# Reading an Antibody Interface on a Bacterial Hemoglobin-like Protein

The target is a hemoglobin-like protein from bacteria, and the sequence shown may be only one domain of it. Proteins of this family typically hold a heme group and bind oxygen or related small molecules.

Target sequence: MQTLYDQLGGEQKVRELADAFYDVMDTNERAKTIRALHPKNLDASREKFFMFLSGWLGGPPLYVNHFGHPRLRARHLPFPIGEKERDEWMLCMREAMNRVGLNDLVKAQLEGAFFRTADFMRNQG

The site combines helix and loop. Target F52, G55, W56 and V64 offer a mostly greasy helical patch. A loop from G68 to R71 leads into a second helix with L72, R73, A74 and L77. Near the end of the chain, R116, T117 and F120 lie on another helix, followed by the loop residues R122, N123 and Q124. A binder therefore meets hydrophobic ground dotted with positive charge.

The binder is an antibody Fv, a heavy and a light variable domain. H: marks heavy-chain residues, L: marks light-chain residues, and target residues are always called that. Numbers simply count along each chain, so they don't follow an antibody numbering scheme.

Starting binder: VH: DVQLQQSGAELVRPGASVKLSCKASGYTFTNSLVHWVKQTPVHGLEWIGAIFLVNDRIAYSQKFKGKATKTADKSSSTAYMELRSLTSEDSAVYYCTIEDPDYDAIAYWGQGTLVTVSS VL: DIVMTQSPKSMSMSVGERVTLSCKASENIFIFVSWYQQKPEQSPKLLIYGAFYRHTGVPDRFTGSGSATDFTLTLSSVQAEDLADYYCGQGIYLPYTFGAGTKLELK

Computed backbone of the complex, before any changes:
Amino acid sequence: MQTLYDQLGGEQKVRELADAFYDVMDTNERAKTIRALHPKNLDASREKFFMFLSGWLGGPPLYVNHFGHPRLRARHLPFPIGEKERDEWMLCMREAMNRVGLNDLVKAQLEGAFFRTADFMRNQG
Amino acid sequence: DVQLQQSGAELVRPGASVKLSCKASGYTFTNSLVHWVKQTPVHGLEWIGAIFLVNDRIAYSQKFKGKATKTADKSSSTAYMELRSLTSEDSAVYYCTIEDPDYDAIAYWGQGTLVTVSS
Amino acid sequence: DIVMTQSPKSMSMSVGERVTLSCKASENIFIFVSWYQQKPEQSPKLLIYGAFYRHTGVPDRFTGSGSATDFTLTLSSVQAEDLADYYCGQGIYLPYTFGAGTKLELK
Repeated sequence: MQTLYDQLGGEQKVRELADAFYDVMDTNERAKTIRALHPKNLDASREKFFMFLSGWLGGPPLYVNHFGHPRLRARHLPFPIGEKERDEWMLCMREAMNRVGLNDLVKAQLEGAFFRTADFMRNQG
Repeated sequence: DVQLQQSGAELVRPGASVKLSCKASGYTFTNSLVHWVKQTPVHGLEWIGAIFLVNDRIAYSQKFKGKATKTADKSSSTAYMELRSLTSEDSAVYYCTIEDPDYDAIAYWGQGTLVTVSS
Repeated sequence: DIVMTQSPKSMSMSVGERVTLSCKASENIFIFVSWYQQKPEQSPKLLIYGAFYRHTGVPDRFTGSGSATDFTLTLSSVQAEDLADYYCGQGIYLPYTFGAGTKLELK
């Protein structure tokens, strides 16, 4: 069975997705709440997110190999993450998927998975 | 060392309610994600729900919505779960647990509380 | 809900044998699988988190592997104290779900 990593177009496309995601977060006024939770320079965030997506989509497990366990709960607990922040995160991801030109079937699969993951990170009511 | 001490066994009649307690030690309770898990021979381990103590967010499995109510007392590091309108289907061992946010997994389990619902 | 399917349901082993237990998730959960050991009359105990990281105090004869949907727990040399029920579980998507377990018995 072909992985989502392969279906997207491998390393290059996954990098494009991670970069577009943070480009949207950095520039879209509707994402300013979640943008404020990130450092001024997004270069490290871009690289780490690319490395995480690679493994998560079924490609090389770059994040795990370099940094170990993702510790998603622990990394997000210090930040106020409610429904607004989840929805802004999803806004950035939906727009990024459009910019990189993913087909509709891939977008639908990824949107559901991304929403469940983003909603899991909520720590505000 | 993380320890979870649960309240003792309960023998109750159908239609009654029971409130189970779980006292935590050796862990920072206010940052905890406390989960409750039901175990029966027929259904195995079933997740009931969680309370996120940092913000009091509560999540339930759809199966247990309305059956279980979760609360916590942060000053005593104690989590509670009330089961209402008990039936024989509620007879089980109930575990309180703590998710370790560094593991993204349930890591610590209490000793369990046996609830027996008998007419 | 994500269904966690374990196999075999049970197996009988001799001390010193190598054992491999299977857990399959109905959807991609990356590495977010945990393995638990439950001995008779005891609560479950975490063995492995993140597919392959051992919890503190777990002997190195326990090894986890897998990613995405297919996961394994391997005991390199079974000891008498390893006779227990073994469960896999996922904790990245709500509701959290567990497999039905594998019973490991001594021949």

Every structure here is a computed model, and every verdict on binding is inferred from such models; nothing was measured in a lab. Each candidate is made from the running best and compared with it.

## Candidate 1

Q: What happens if H:D104E lengthens an acid in CDR-H3 while L:L94M swaps one greasy side chain for another in CDR-L3?

A: The candidate ranks far lower, and the starting design remains the running best. H:D104 had packed against target H69, R71 and L72, with its side chain hydrogen-bonding to the backbone of L72 and R73. L:L94 had rested on target F120. With both mutations, the model no longer places either residue reliably. H:D104E keeps the negative charge, so the extra length may be what fits poorly, but the pair can't be separated.

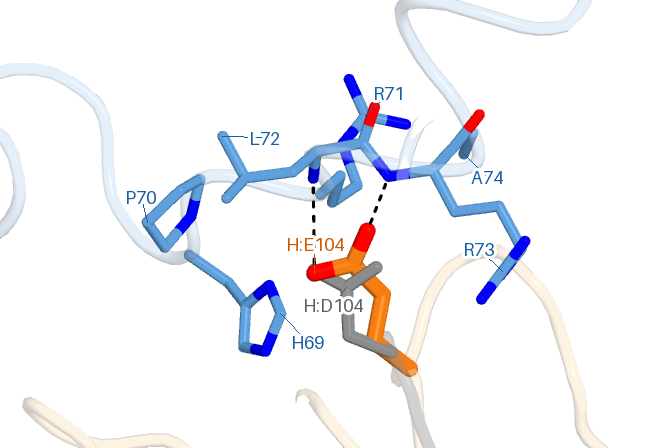
Mutation H:D104E, with the old side chain in gray, the new one in orange and target residues H69, R71, L72 and R73 in blue. Each close-up shows one of several predicted models, with close polar atoms joined by dashes; some don't hold up in repeat predictions, and the text doesn't count them.

## Candidate 2

Q: Can the light chain take more polarity, with L:F32Y in CDR-L1 and L:Y96H in CDR-L3?

A: Predicted binding is weaker, and neither mutation is kept. L:F32 had packed on target P70 and L72, and as tyrosine it holds only L72. L:Y96 had packed on target F120, whereas the histidine finds no lasting partner. H:D104 picks up some contact with F120, without rescuing the ranking. A likely reason is that smaller, more polar histidine covers greasy F120 less well, though L:F32Y may share the blame.

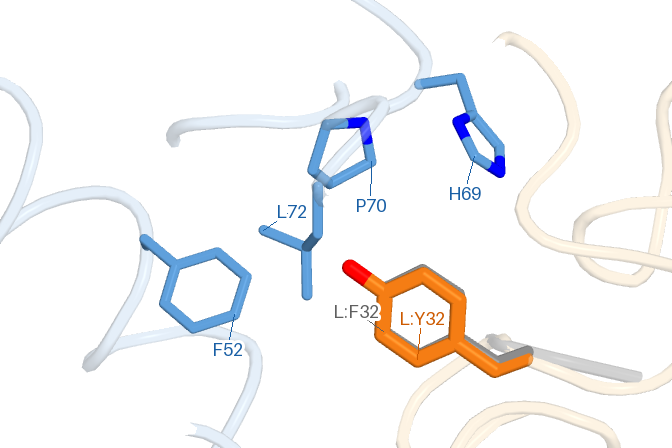
Mutation L:F32Y beside target residues F52, H69, P70 and L72.

## Candidate 3

Q: What do H:N55I in CDR-H2 and H:Y103K in CDR-H3 do, one trading polarity for grease and the other an aromatic ring for a charge?

A: There is no real change in rank, so the running best stays put. H:N55 had touched target N123 and Q124 and hydrogen-bonded to the backbone of N123; isoleucine keeps only packing on N123. At 103, the link to target H69 comes from the binder's own backbone, and it survives the lysine. Elsewhere H:R57 loses its salt bridge with target D119, while L:Y96 gains a hydrogen bond to target R73. Gains and losses may roughly cancel.

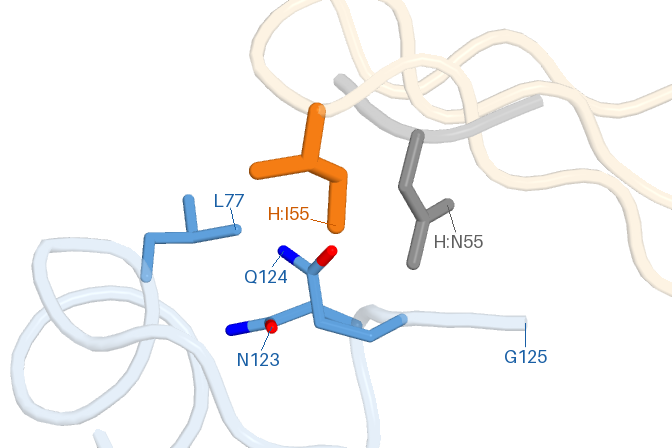
Mutation H:N55I near target residues L77, N123, Q124 and G125.

## Candidate 4

Q: In CDR-L3, how does the interface respond to L:I92L, a subtle reshaping, together with L:Y93T, a much smaller side chain?

A: This one ranks lower and is set aside. L:I92 had packed on target F120, but leucine makes only faint contact there and with W56 and T117. L:Y93 had packed on R116 and T117 and hydrogen-bonded to T117; threonine keeps R116 alone. New heavy-chain contacts with F120 and N123 don't make up the difference. Less greasy cover over this helix is a plausible cause, but the two mutations arrive together.

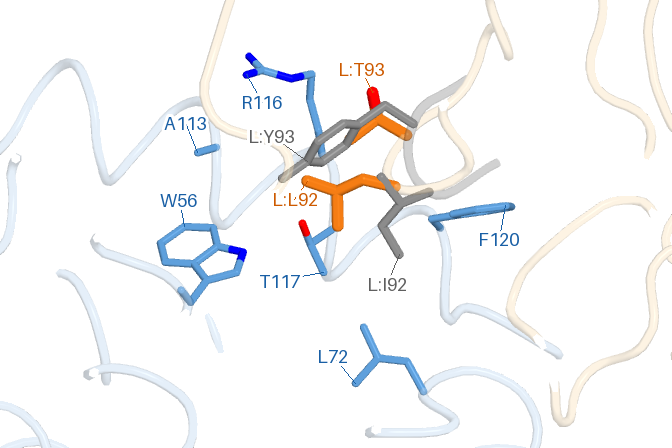
Mutations L:I92L and L:Y93T around target residues W56, R116, T117 and F120.

## Candidate 5

Q: What if H:R57Y removes a positive charge from CDR-H2 while H:D102E lengthens an acid in CDR-H3?

A: The model gives a predicted gain, and both mutations are carried forward. H:R57 had a salt bridge with target D119, but it also sat close to the like-charged R122. Tyrosine instead hydrogen-bonds to R122 and packs on N123, Q124 and G125. H:E102 keeps the salt bridge with target R71 and adds packing on it. Relief from the clash of positive charges may help, though the pair shares the credit.

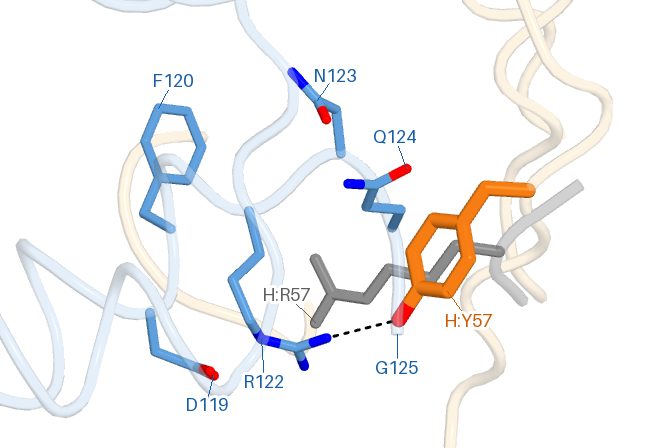
Mutation H:R57Y near target residues D119, R122, N123, Q124 and G125.

## Candidate 6

Q: With H:Y57 and H:E102 in place, what does H:N55R alone do in CDR-H2?

A: It ranks higher again, and H:R55 joins the running best. Asparagine was making one side-chain hydrogen bond to the backbone of target N123. Arginine reaches elsewhere, hydrogen-bonding to the backbone of L77 and P78 and packing on P80 and Q124. H:Y57 also gains contact with R122, while H:F52 loses its contact with L77. Since this mutation stands alone, the predicted gain belongs to it; the longer side chain's wider reach is the likely reason.

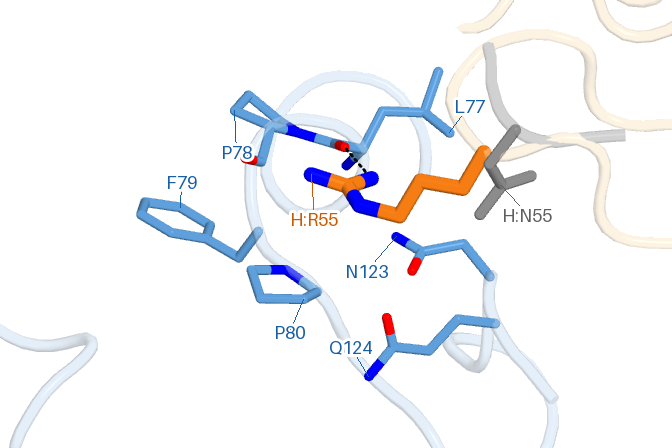
Mutation H:N55R among target residues L77, P78, P80, N123 and Q124.

## Candidate 7

Q: Can H:E99P replace an acid in CDR-H3 while L:Y96F strips a hydroxyl from CDR-L3?

A: The pair is predicted to bind far more weakly, and the running best is unchanged. H:E99 had formed a salt bridge with target R73, and L:Y96 had hydrogen-bonded to that same arginine while packing on F120. Neither replacement gets a dependable placement in the model. Proline has no charge to offer R73, and phenylalanine can't make the hydroxyl's hydrogen bond, so both changes plausibly hurt.

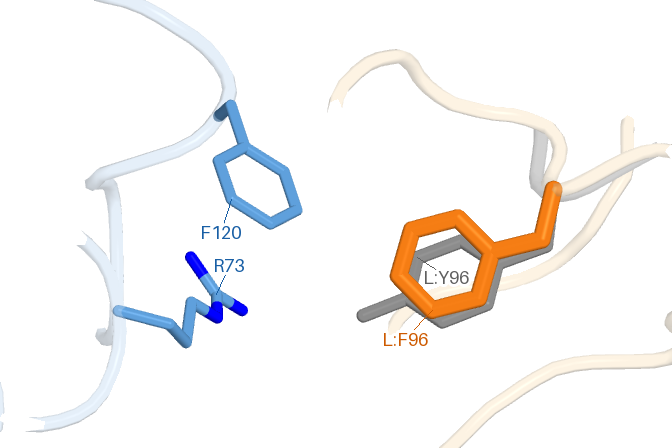
Mutation L:Y96F facing target residues R73 and F120.

## Candidate 8

Q: In CDR-L2, what follows from L:F52W, a larger aromatic, and L:Y53N, a small polar residue in place of a ring?

A: The candidate falls far below the running best, which stands. The tryptophan still packs on target V64, just as L:F52 did. The change shows at 53: tyrosine had packed on target H69 and hydrogen-bonded to its backbone, while asparagine scarcely reaches it. Losing the ring over H69 is the more visible suspect, but a bulk problem at 52 can't be excluded.

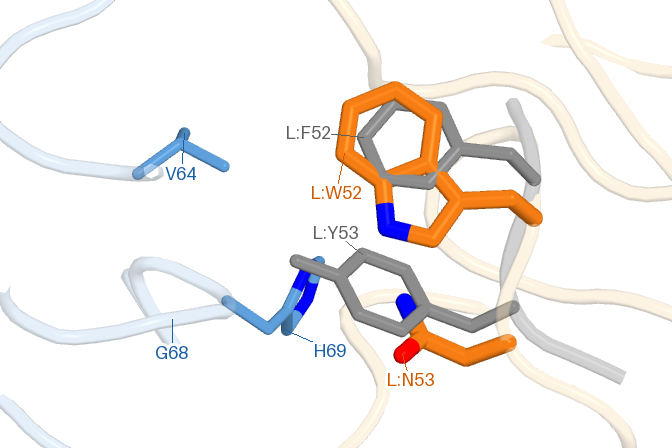
Mutations L:F52W and L:Y53N near target residues V64, G68 and H69.

## Candidate 9

Q: How much do H:L33I in CDR-H1 and H:V54T in CDR-H2 matter, given that both keep roughly the original size?

A: Hardly at all: the ranking is level, and neither is adopted. Isoleucine packs on target R73 and L77 as leucine did. H:V54 had only a weak touch on L77, which threonine gives up. H:F52 regains L77 while L:L94 loses F120. The near-match in size and greasiness at 33 fits this neutral result.

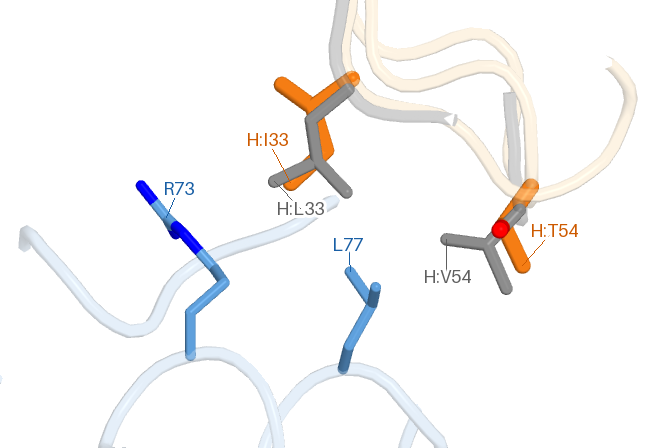
Mutations H:L33I and H:V54T beside target residues R73 and L77.

## Candidate 10

Q: What if H:E102D shortens the acid in CDR-H3 again, while L:Y53F removes the hydroxyl in CDR-L2?

A: Predicted binding holds steady, so the running best keeps H:E102 and L:Y53. Aspartate preserves the salt bridge with target R71 but loses the packing on it, and the binder's backbone still bonds to H69. L:F53 gives up its hydrogen bond to H69 yet packs on both G68 and H69. Keeping the charge at 102 and the ring at 53 may be enough.

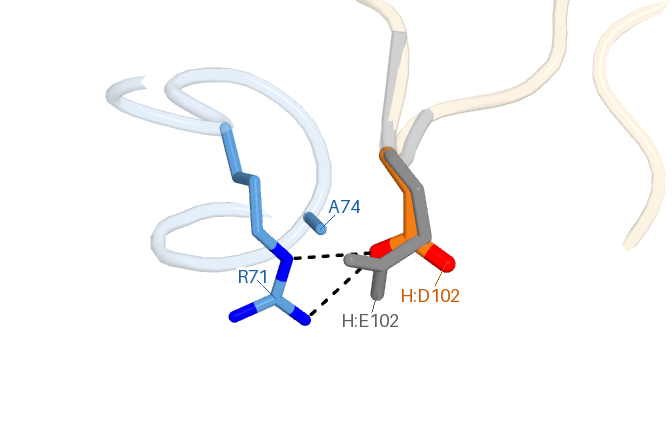
Mutation H:E102D near target residues R71 and A74.

## Candidate 11

Q: Does H:F52Y, which adds a hydroxyl to a CDR-H2 ring, bring any advantage?

A: It ranks about even, and phenylalanine stays. Both versions pack on target R73 and N123, and tyrosine adds a hydrogen bond to R73. Meanwhile, L:F32 loses its contact with target F52. The extra polar bond seems to bring no net benefit here.

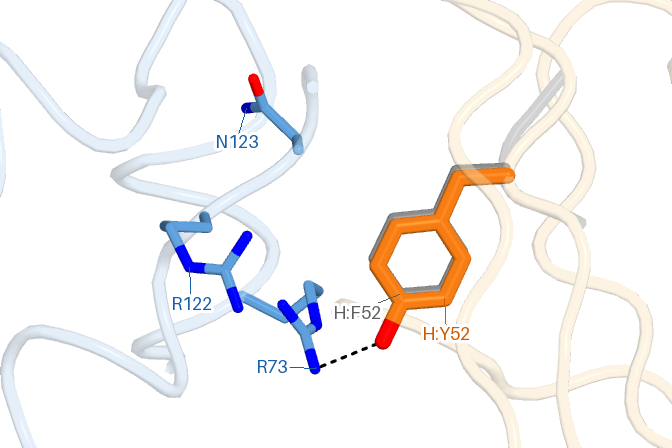
Mutation H:F52Y with target residues R73, R122 and N123.

## Candidate 12

Q: What does L:Y96W do by itself, putting the largest aromatic into CDR-L3?

A: It ranks far lower, and L:Y96 is retained. Tyrosine had hydrogen-bonded to target R73 and packed on F120; tryptophan holds neither steadily. H:L33 also loses L77, and L:L94 loses F120, although H:D104 gains F120. This single mutation carries the whole predicted loss. Tryptophan's extra bulk probably doesn't fit.

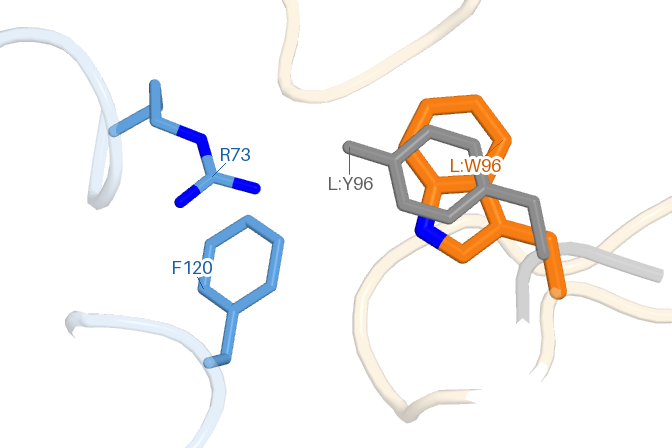
Mutation L:Y96W beside target residues R73 and F120.

## Candidate 13

Q: Can the heavy chain do without two charges, with H:R55I in CDR-H2 and H:D104Q in CDR-H3?

A: The result is a large predicted loss, and both charged residues remain. H:R55 had bonded to the backbone of target L77 and P78 and packed on P80 and Q124. H:D104 had packed on H69, R71 and L72 and bonded to the backbone of L72 and R73. The model can't settle either replacement. Glutamine lacks the negative charge that suits this arginine-rich stretch, but the loss can't be divided between the two.

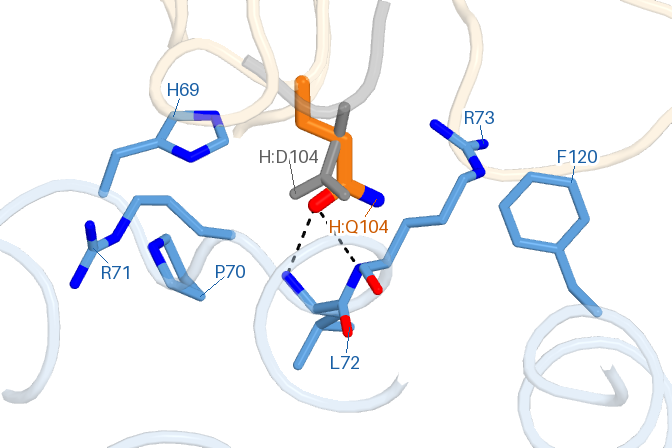
Mutation H:D104Q near target residues H69, R71, L72, R73 and F120.

## Candidate 14

Q: What if two tyrosines turn greasy, through H:Y103M in CDR-H3 and L:Y93I in CDR-L3?

A: The candidate ranks higher, and both mutations enter the running best. H:M103 keeps the backbone hydrogen bond to target H69. L:I93 still packs on R116 but loses T117, including the hydrogen bond, and H:Y57 loses G125. The listed contacts shrink rather than grow, so they don't explain the gain, nor do they show which mutation matters.

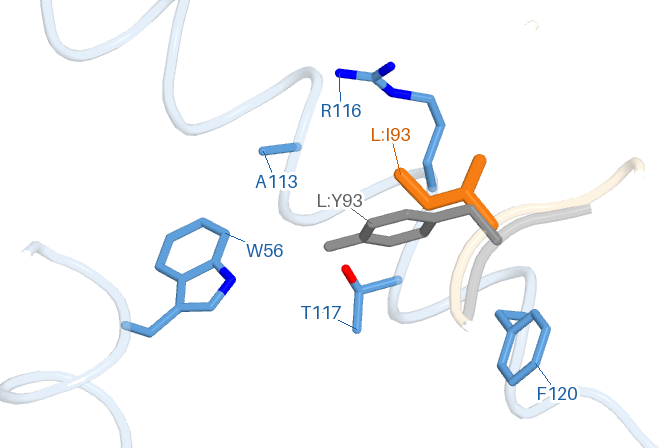
Mutation L:Y93I around target residues W56, R116, T117 and F120.

## Candidate 15

Q: In CDR-L2, what do L:G50P, a rigid residue for a flexible one, and L:Y53W, a bigger ring, do together?

A: They rank far lower, and the running best is untouched. L:G50 had only grazed target H69, while L:Y53 packed on it and hydrogen-bonded to its backbone. Neither new residue is placed with any certainty. Proline's stiffness and tryptophan's bulk are both possible causes.

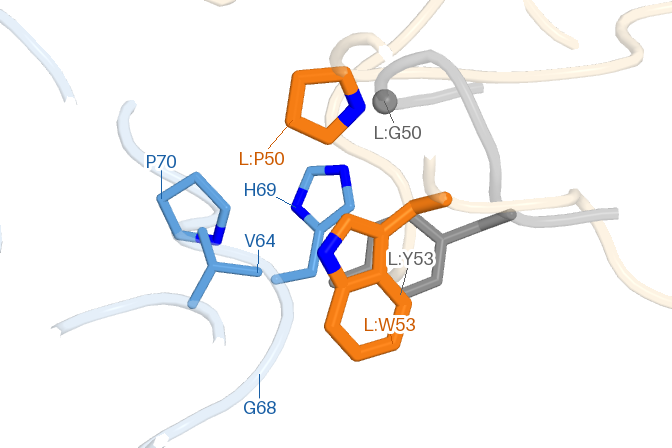
Mutations L:G50P and L:Y53W near target residues V64, G68, H69 and P70.

## The overall best

The best design is the one from candidate 14. It carries H:N55R, H:R57Y, H:D102E, H:Y103M and L:Y93I, and ranks far above the start.

Best binder: VH: DVQLQQSGAELVRPGASVKLSCKASGYTFTNSLVHWVKQTPVHGLEWIGAIFLVRDYIAYSQKFKGKATKTADKSSSTAYMELRSLTSEDSAVYYCTIEDPEMDAIAYWGQGTLVTVSS VL: DIVMTQSPKSMSMSVGERVTLSCKASENIFIFVSWYQQKPEQSPKLLIYGAFYRHTGVPDRFTGSGSATDFTLTLSSVQAEDLADYYCGQGIILPYTFGAGTKLELK

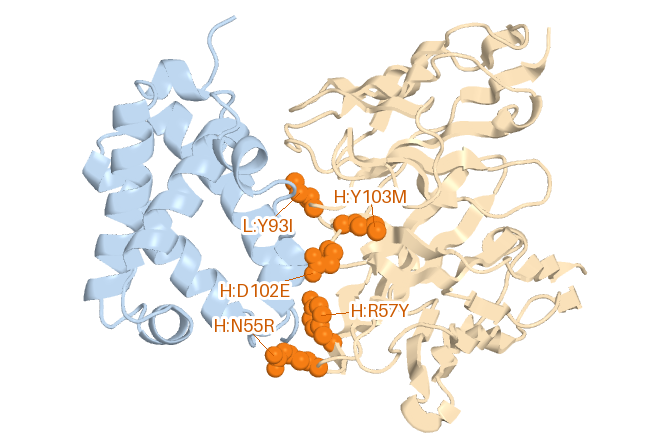
The whole complex, with the target in pale blue, the binder in pale orange and the side chains that differ from the start as orange spheres.

## What this target wants from a binder

The predictions favor acids facing the target's arginines. H:E99 pairs with R73, and proline there appears only in a losing pair. At H:102 either acid keeps the salt bridge with R71. H:D104 looks exacting, since glutamate and glutamine both sit in badly losing pairs.

On CDR-H2, a long arginine at H:55 has the clearest support, because it gained alone. Tyrosine at H:57 suits the R122 to Q124 stretch, although its gain was shared. H:33 and H:52 accept close greasy or aromatic relatives, and H:103 looks tolerant, perhaps because its contact runs through the backbone.

On the light chain, tyrosine at L:96 is the one to protect: tryptophan alone costs a lot, and phenylalanine and histidine appear only in losing pairs. L:53 favors a ring of tyrosine or phenylalanine size over H69, with asparagine and tryptophan both in losing pairs. L:93 can be isoleucine, while threonine there came in a losing pair. Greasy L:I92 and L:L94 cover F120 and are best left alone, as is L:F32 against P70 and L72.

What the predictions advise against is adding bulk at L:96, removing the acids near R71 and R73, and placing a positive charge beside R122.